# Side-chain swaps in a minibinder against an N-acetyltransferase

The target is an N-acetyltransferase from Sphingomonadales, or possibly one domain of it.

Target sequence: MSAKARPDFTIAADSLDCPDVRALIDLHLARAPRSSPVRTIPALSAEQLAQSDLSFFTARLDGALAAIGALREINAAKGEIKSMRTADAYLGKGAGSAILSHLLGLARSRRYRWVGLETGRASAYLAAQRLYQKHGFRECPPYNDYPIDDFVMCMGLEIG

The starting binder has 63 residues: MSKLNVTKEQLDTAGKVVDKLVDKSDDLYSDFMKEMHKNFPGITDEEADDLYFEVMDLMENPI

The predicted pose of the binder on its target:
């Protein structure tokens, strides 16, 4: 049943003023990273998400917040997917994929040639890795200045 | 319950089970619960449920 049809989520740019958006950002901050005590760079706060190099979006179904995600500009040709969080009630219903597809469309419209993201290497992350592989992402060398961390897998997507 | 009381082996297996089922299952949750009880005969429904949502959270939320 759950694999047959995805609900029609409404994707919108967001001002970060809504209590439900703030609550989901706070949840994201509380949960990430949970499996790597060495990774010291926390998830972005609402204030950091409001910065001009980030484009923040929500996915809603019948007005209820299902997911958030952001596209960060690294430079004129490269973007990074950040701050992806699906609300617990919407896990497994395609909200994360809807945000991801939107962010990739935005990256293409901006003429980026490459988009990156970070995920985990542990077996618990195999489904995540495969989800991104289905969108064309492949493992890549570290692309940011964060400390090297065996827990983290960097994945990149070339777009043209 | 807010505390996850599971082993690394259970979490790794849960990740593999979700990965195997996500494209093939009509009812992912139900099939996951069946597989976890098969892999870990002593696992409780509460423990398997906690593992399901942990893996789904990891799957939909990049670092």
């Amino acid at each position: 049943m759950s694999a047959k049809a995805r609900p029609d989520f409404t994707i919108a740019a967001d001002s970060l003023d809504c209590p439900d958006v703030r609550a989901l950002i706070d949840l994201h901050l509380a949960r990430a990273p949970r499996s790597s005590p060495v990774r010291t760079i926390p998830a972005l706060s609402a204030e950091q998400l409001a910065q001009s190099d980030l484009s923040f979006f929500t996915a809603r179904l019948d007005g209820a917040l299902a997911a958030i995600g952001a596209l960060r500009e690294i430079n004129a040709a490269k973007g990074e997917i950040k701050s992806m969080r699906t609300a617990d009630a919407y896990l497994g219903k395609g909200a994360g994929s809807a945000i991801l597809s939107h962010l990739l469309g935005l990256a293409r419209s901006r003429r980026y040639r490459w988009v990156g993201l970070e995920t985990g290497r542990a077996s618990a992350y195999l489904a995540a890795q495969r989800l991104y592989q289905k969108h064309g992402f492949r493992e890549c060398p570290p692309y940011n200045d964060y400390p090297i961390d065996d827990f983290v897998m960097c994945m990149g997507l070339e777009i043209g | 319950m807010s505390k996850l009381n599971v082993t690394k082996e259970q979490l790794d297996t849960a990740g593999k089970v979700v990965d195997k089922l996500v494209d093939k299952s009509d009812d992912l949750y139900s099939d996951f619960m069946k597989e976890m009880h098969k892999n870990f005969p002593g696992i409780t429904d509460e423990e398997a449920d906690d593992l399901y949502f942990e893996v789904m959270d990891l799957m939909e939320n990049p670092i």

The site combines a helical stretch of the target (S123 to K134), a loop (M84 to G92) and a strand (E118 to G120), with R31 and R34 nearby. The binder meets it with helix 1, helix 3 and a C-terminal tail.

All structures here are predictions, and each outcome is computed from the modelled interface rather than measured. Each variant is compared with the template, the best design so far. Swapped residues always belong to the binder, and the residues they touch to the target.

## K16R/D19V

In helix 1, K16 rests on S123, while D19 lies against L126 and A127 and forms a salt bridge with R130. The variant ranks better and becomes the template.

R16 adds a hydrogen bond to S123. V19 packs against L126, A127 and R130, and the binder's D23 takes over the salt bridge. Valine plausibly suits this partly nonpolar patch better than aspartate, though either swap could supply the gain.

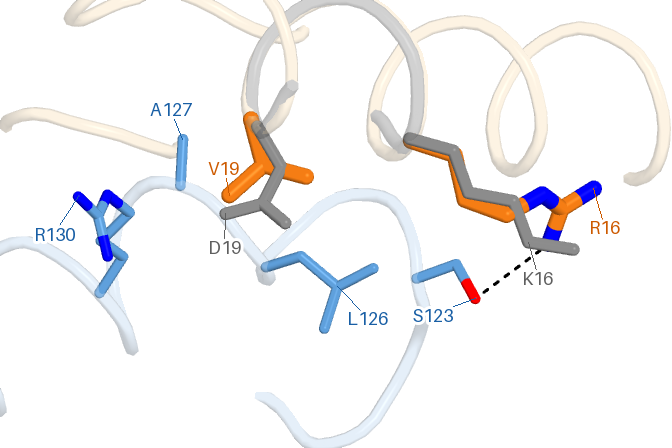
K16R/D19V beside target S123, L126, A127 and R130, with old side chains gray, new ones orange and target residues blue. Each close-up shows one of several predicted models, with close polar atoms joined by dashes; some don't hold up in repeat predictions, and the text doesn't count them.

## D57Y/L58F

In helix 3, D57 pairs with R31 and R85 but sits near the like-charged D88. L58 lies on A124 and Y125. This pair comes out far behind in the prediction.

No reliable binding mode emerges. Lost salt bridges or crowding by the new rings could be responsible.

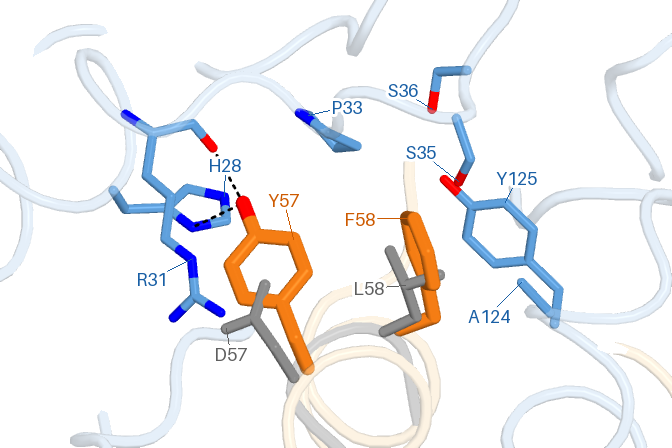
D57Y/L58F near target H28, R31, A124 and Y125.

## L58F/I63P

The same swap of L58, over A124 and Y125, now accompanies one in the tail. I63 touches P33, I41, E118, T119 and F151, and shares a backbone hydrogen bond with E118. The result ranks far worse.

Its placement is uncertain. Both setbacks include L58F, making it a suspect on this template.

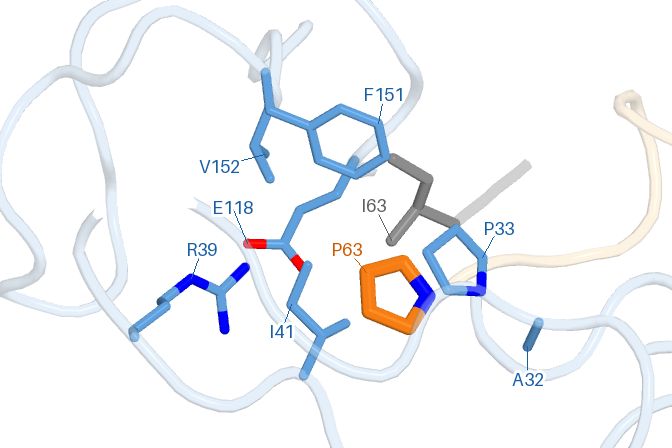
I63P overlaid on the earlier design's pose, near target P33, I41, E118 and F151.

## F53A/M56Y

Both F53 and M56 of helix 3 graze L91, and M56 also brushes G92. The variant ranks worse.

A53 still skims L91 and Y56 settles on G92, while the binder's K3 comes near the like-charged R31. That repulsion, or the lost phenyl ring, may outweigh the new packing.

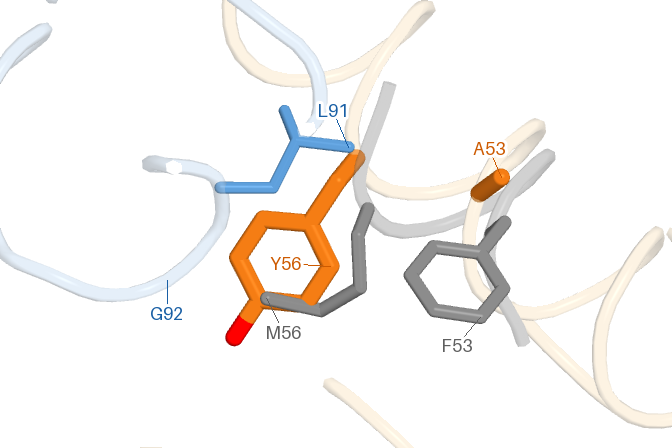
F53A/M56Y beside target L91 and G92.

## D57Y/I63P

These swaps give up D57's salt bridges to R31 and R85, and I63's backbone hydrogen bond to E118. Together they come out ahead in the prediction, and both enter the template.

Y57 packs on H28 and R31 and hydrogen-bonds to H28, while the binder's E54 picks up a salt bridge with R31. P63 lies against R39, T119 and Y125. Tyrosine removes a negative charge near D88, and proline may stiffen the tail. Since both are tolerated here, L58F probably caused the earlier setbacks.

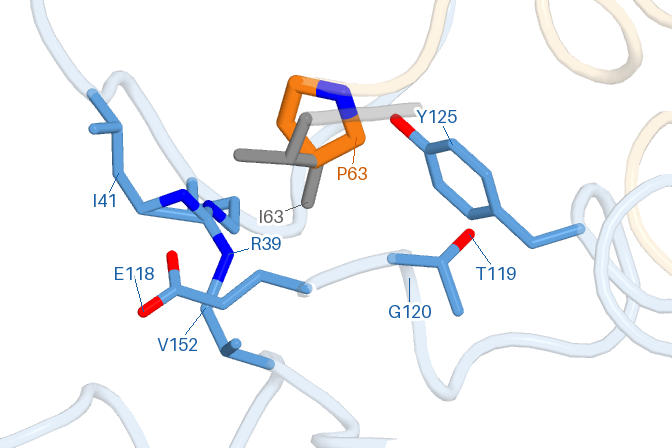
I63P among target R39, E118, T119 and Y125.

## D50Y/E54I/L58Y/P63L

D50 brushes R34, and E54 pairs with R31 and R34. L58 covers A124 and Y125, and P63 meets R39, T119 and Y125. The combination ranks far worse.

The model cannot place it with confidence. Removing acids beside the target's arginines may contribute, as may the added bulk.

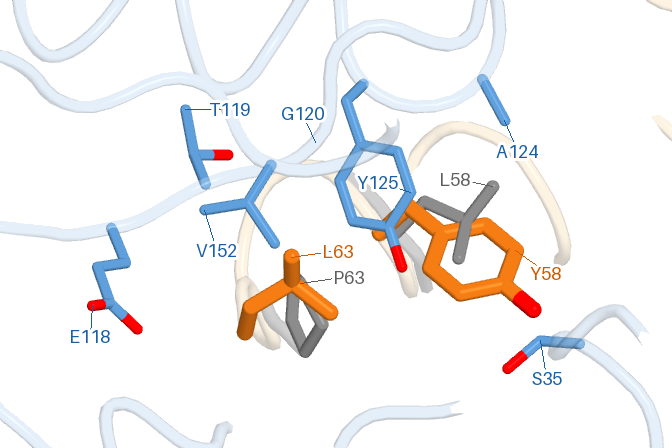
L58Y and P63L near target T119, G120, A124 and Y125.

## L11V/E60R

L11 in helix 1 touches S35 and A124. E60 in helix 3 lies against L91 and hydrogen-bonds to T86 and the backbone of G92. In the prediction, this variant falls far behind.

No dependable pose is found. Arginine cannot accept hydrogen bonds as a carboxylate does, a likely cost, although the smaller V11 may also matter.

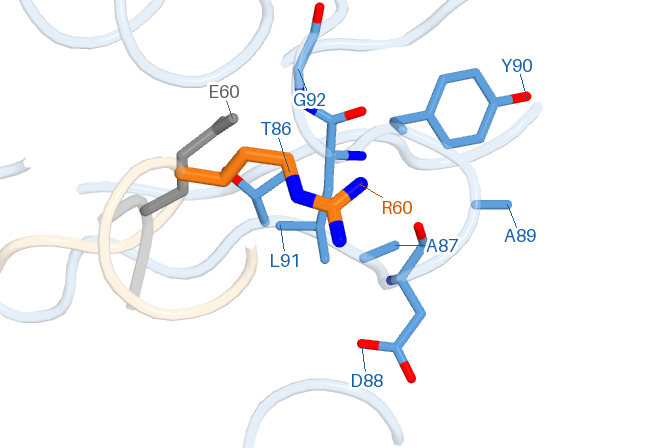
E60R overlaid on the earlier design's pose, beside target T86, L91 and G92.

## V19I/Y57T/E60D/P63A

V19 packs on L126, A127 and R130, and Y57 on H28 and R31. E60 bonds to T86 and G92, while P63 rests on R39, T119 and Y125. The variant ranks far worse.

Its position is unresolved. Aspartate keeps the charge at 60 but may be too short, and the other swaps blur any conclusion.

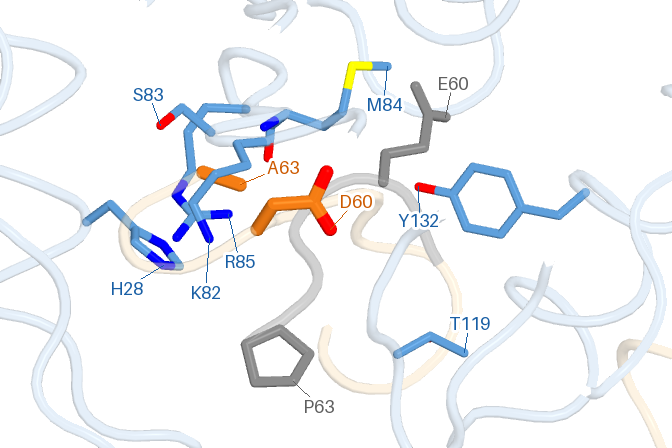
E60D and P63A overlaid on the earlier design's pose, near target M84, R85 and T119.

## E60M/P62E

E60 holds T86 and G92, while the tail's P62 packs on M84 and makes a backbone hydrogen bond with R85. Swapping both leaves the design far behind in the prediction.

No convincing complex forms. Methionine offers length without a carboxylate, and E62 would put charge beside nonpolar M84. Either could hurt.

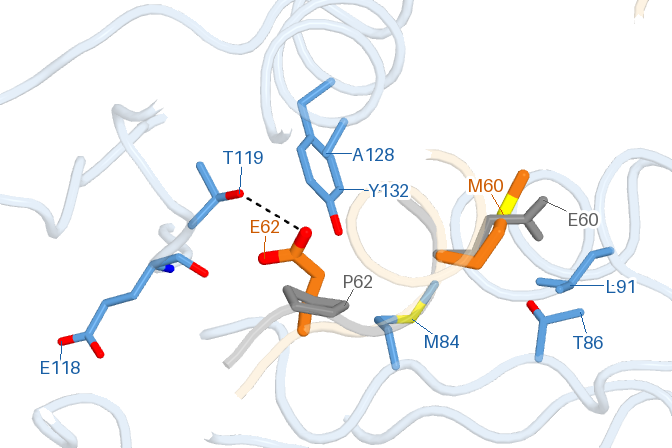
E60M/P62E near target M84, T86, L91 and Y132.

## E54K/E60V

E54 forms salt bridges with R31 and R34, and E60 hydrogen-bonds to the T86–G92 loop. This variant ranks far worse.

Again the docking is uncertain. Lysine would face positive charges, and valine has no side-chain group for hydrogen bonding.

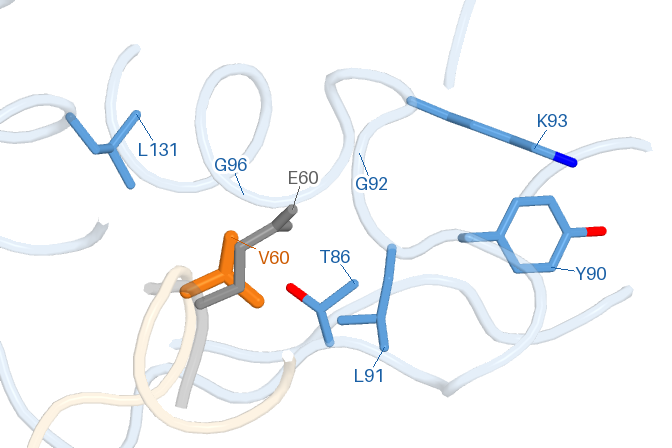
E60V beside target T86, L91 and G92.

## L11Y/M59D

L11 contacts S35 and A124, while M59 of helix 3 rests on A127. The prediction puts the pair far behind.

There is no trustworthy pose to inspect. Burying aspartate against alanine would strip its water without offering a partner, so M59D is the likelier cause.

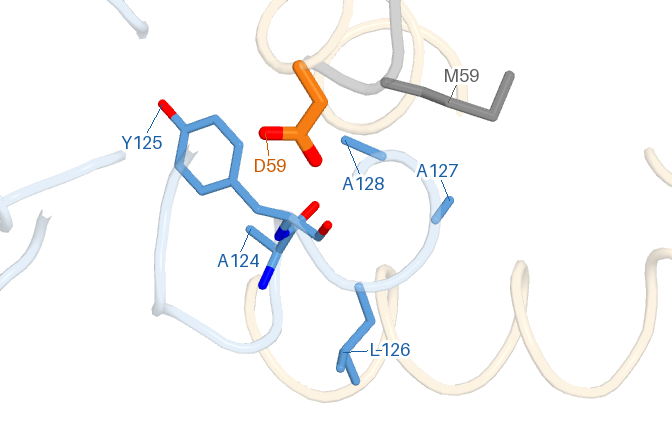
M59D overlaid on the earlier design's pose, beside target A124, A127 and A128.

## G15A/Y57D/L58A/P63I

G15 in helix 1 skims S123, A124 and L126. Y57 meets H28 and R31, L58 covers A124 and Y125, and P63 touches R39, T119 and Y125. The variant ranks far worse.

It has no settled placement. D57 and I63 were accommodated earlier, which suggests crowding at 15 or lost packing at 58.

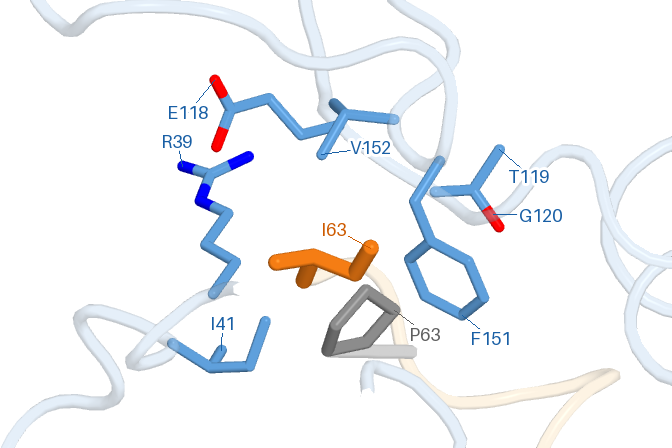
P63I near target R39, E118, T119 and F151.

## V6I/P63F

V6 in helix 1 has no lasting target contact, whereas P63 sits against R39, T119 and Y125. This one comes out behind in the prediction.

I6 still makes no lasting contact. F63 spreads across P33, the E118–G120 strand, Y125, F151 and V152. The binder's P62 gains Y132 but loses its backbone bond to R85. Broader packing may therefore come at the expense of tail geometry.

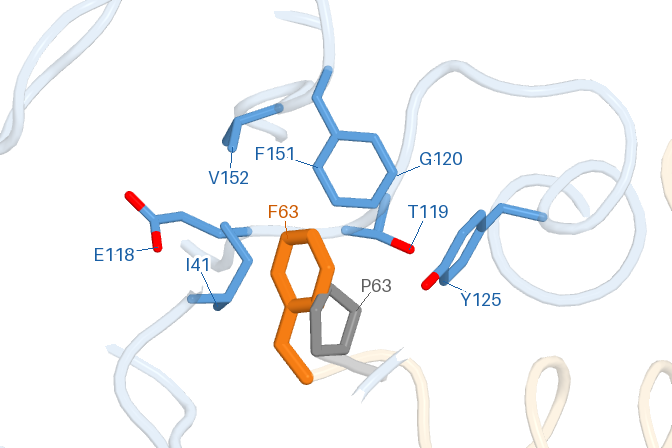
P63F among target E118, T119, Y125, F151 and V152.

## V19D/E60Y

V19 lies on L126, A127 and R130, and E60 bonds to T86 and G92. The result ranks far worse.

No clear binding mode is predicted. The starting design accommodated D19, so suspicion falls mainly on losing E60.

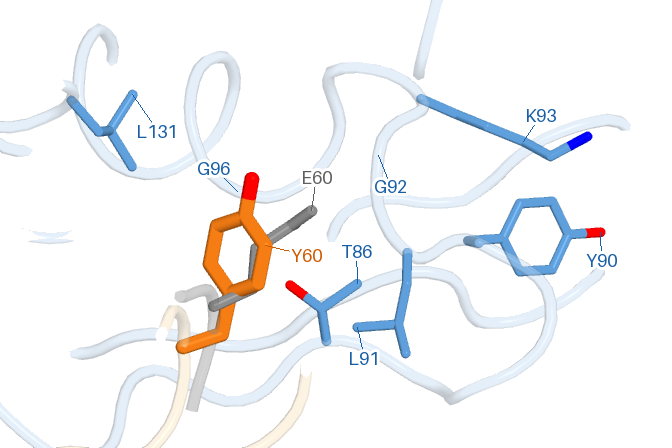
E60Y beside target T86, L91 and G92.

## G15T/L58Q

G15 lightly touches S123, A124 and L126, and L58 packs on A124 and Y125. The variant comes out far behind in the prediction.

T15 and Q58 only graze the target helix. The binder's L11 loses A124, and its D12 and R16 lose S123. Threonine may push helix 1 away, while polar glutamine probably substitutes poorly for leucine.

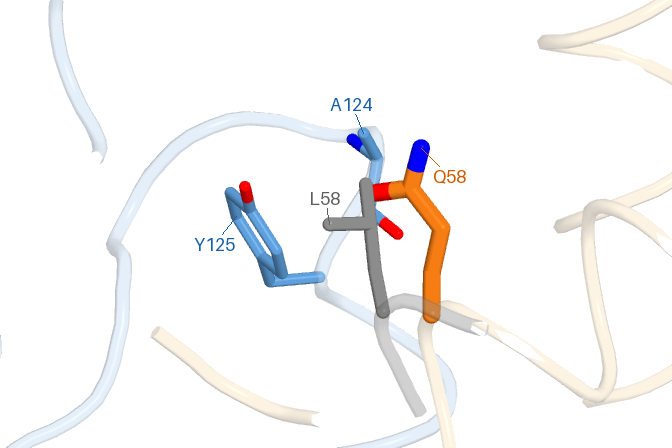
L58Q beside target A124 and Y125.

## R16E/D50Y/V55I/M56F

R16 packs on S123 and L126. In helix 3, D50 brushes R34, V55 brushes A124, and M56 brushes L91 and G92. Together the swaps rank far worse.

E16 keeps both neighbours and hydrogen-bonds to S123. I55 packs on A124 and F56 on G92, while Y50 finds no steady partner. These contacts do not explain so large a drop.

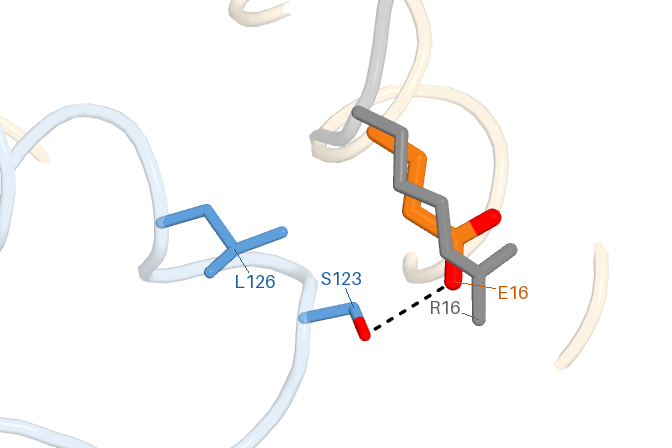
R16E beside target S123 and L126.

## L11Y/K20R/L58F/M59I

L11 touches S35 and A124, and K20 in helix 1 has no steady partner. L58 lies on A124 and Y125, and M59 on A127. The variant ranks better, and the template takes all of these swaps.

The binder shifts. Y11 hydrogen-bonds to the backbone of A124, R20 grazes K134, F58 packs on A124 and Y125, and I59 covers A127 and A128. The binder's D12 and R16 leave S123 for R130, with D12 forming a salt bridge and R16 bringing a like charge close. The shift may make room for F58, but no single swap can claim the gain.

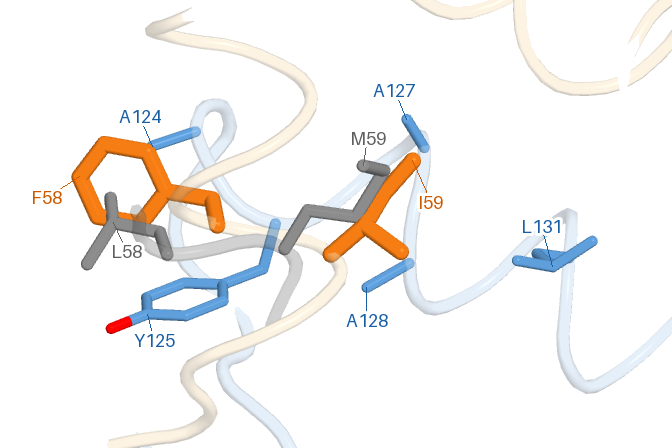
L58F and M59I against target A124, Y125, A127 and A128.

## V19L/M56L/Y57L/P63S

V19 now packs on A127, R130 and L131, with a backbone hydrogen bond to K134. M56 rests on G92. Y57 meets R31, R85 and L91 and hydrogen-bonds to R85, while P63 lies on T119, G120 and Y125. This set falls far behind in the prediction.

Its pose is unreliable. Losing Y57's hydroxyl and P63's rigidity could both contribute.

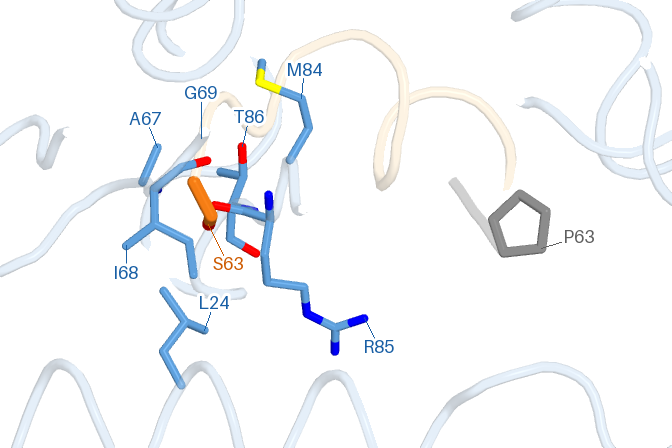
P63S overlaid on the earlier design's pose, near target M84, R85 and T86.

## The final design and what the target favors

The best design carries L11Y/K16R/D19V/K20R/D57Y/L58F/M59I/I63P. It ranks far better than the start, with a confidently predicted interface.

Final sequence: MSKLNVTKEQYDTAGRVVVRLVDKSDDLYSDFMKEMHKNFPGITDEEADDLYFEVMYFIENPP

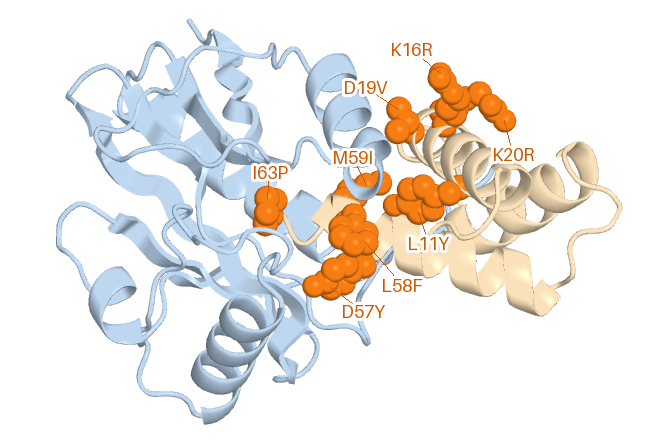
The final complex, with the target pale blue, the binder pale orange and side chains that differ from the start as orange spheres.

The predictions favor nonpolar packing on the target helix around A124, A127 and A128, supplied by binder V19, F58 and I59. Phenylalanine at 58 depends on context, succeeding only alongside Y11, R20 and I59. Y11 adds a hydrogen bond to the target backbone, and binder D12 and D23 pair with target R130 and K134.

At the target's loop, the predictions favor glutamate at binder position 60, bonding to T86 and G92. Every variant replacing it ranks far worse, although none changes it alone. Tyrosine at 57 offers both packing and a hydrogen bond to target R85. In the tail, N61 bonds to target R85 and T86, and prolines at 62 and 63 rest on target M84 and the T119–G120 strand.

The changes to avoid, each inferred from combined swaps, are replacing E60, putting polar side chains at 58 or 59, enlarging G15, removing E54's negative charge and placing a bulky ring at 63.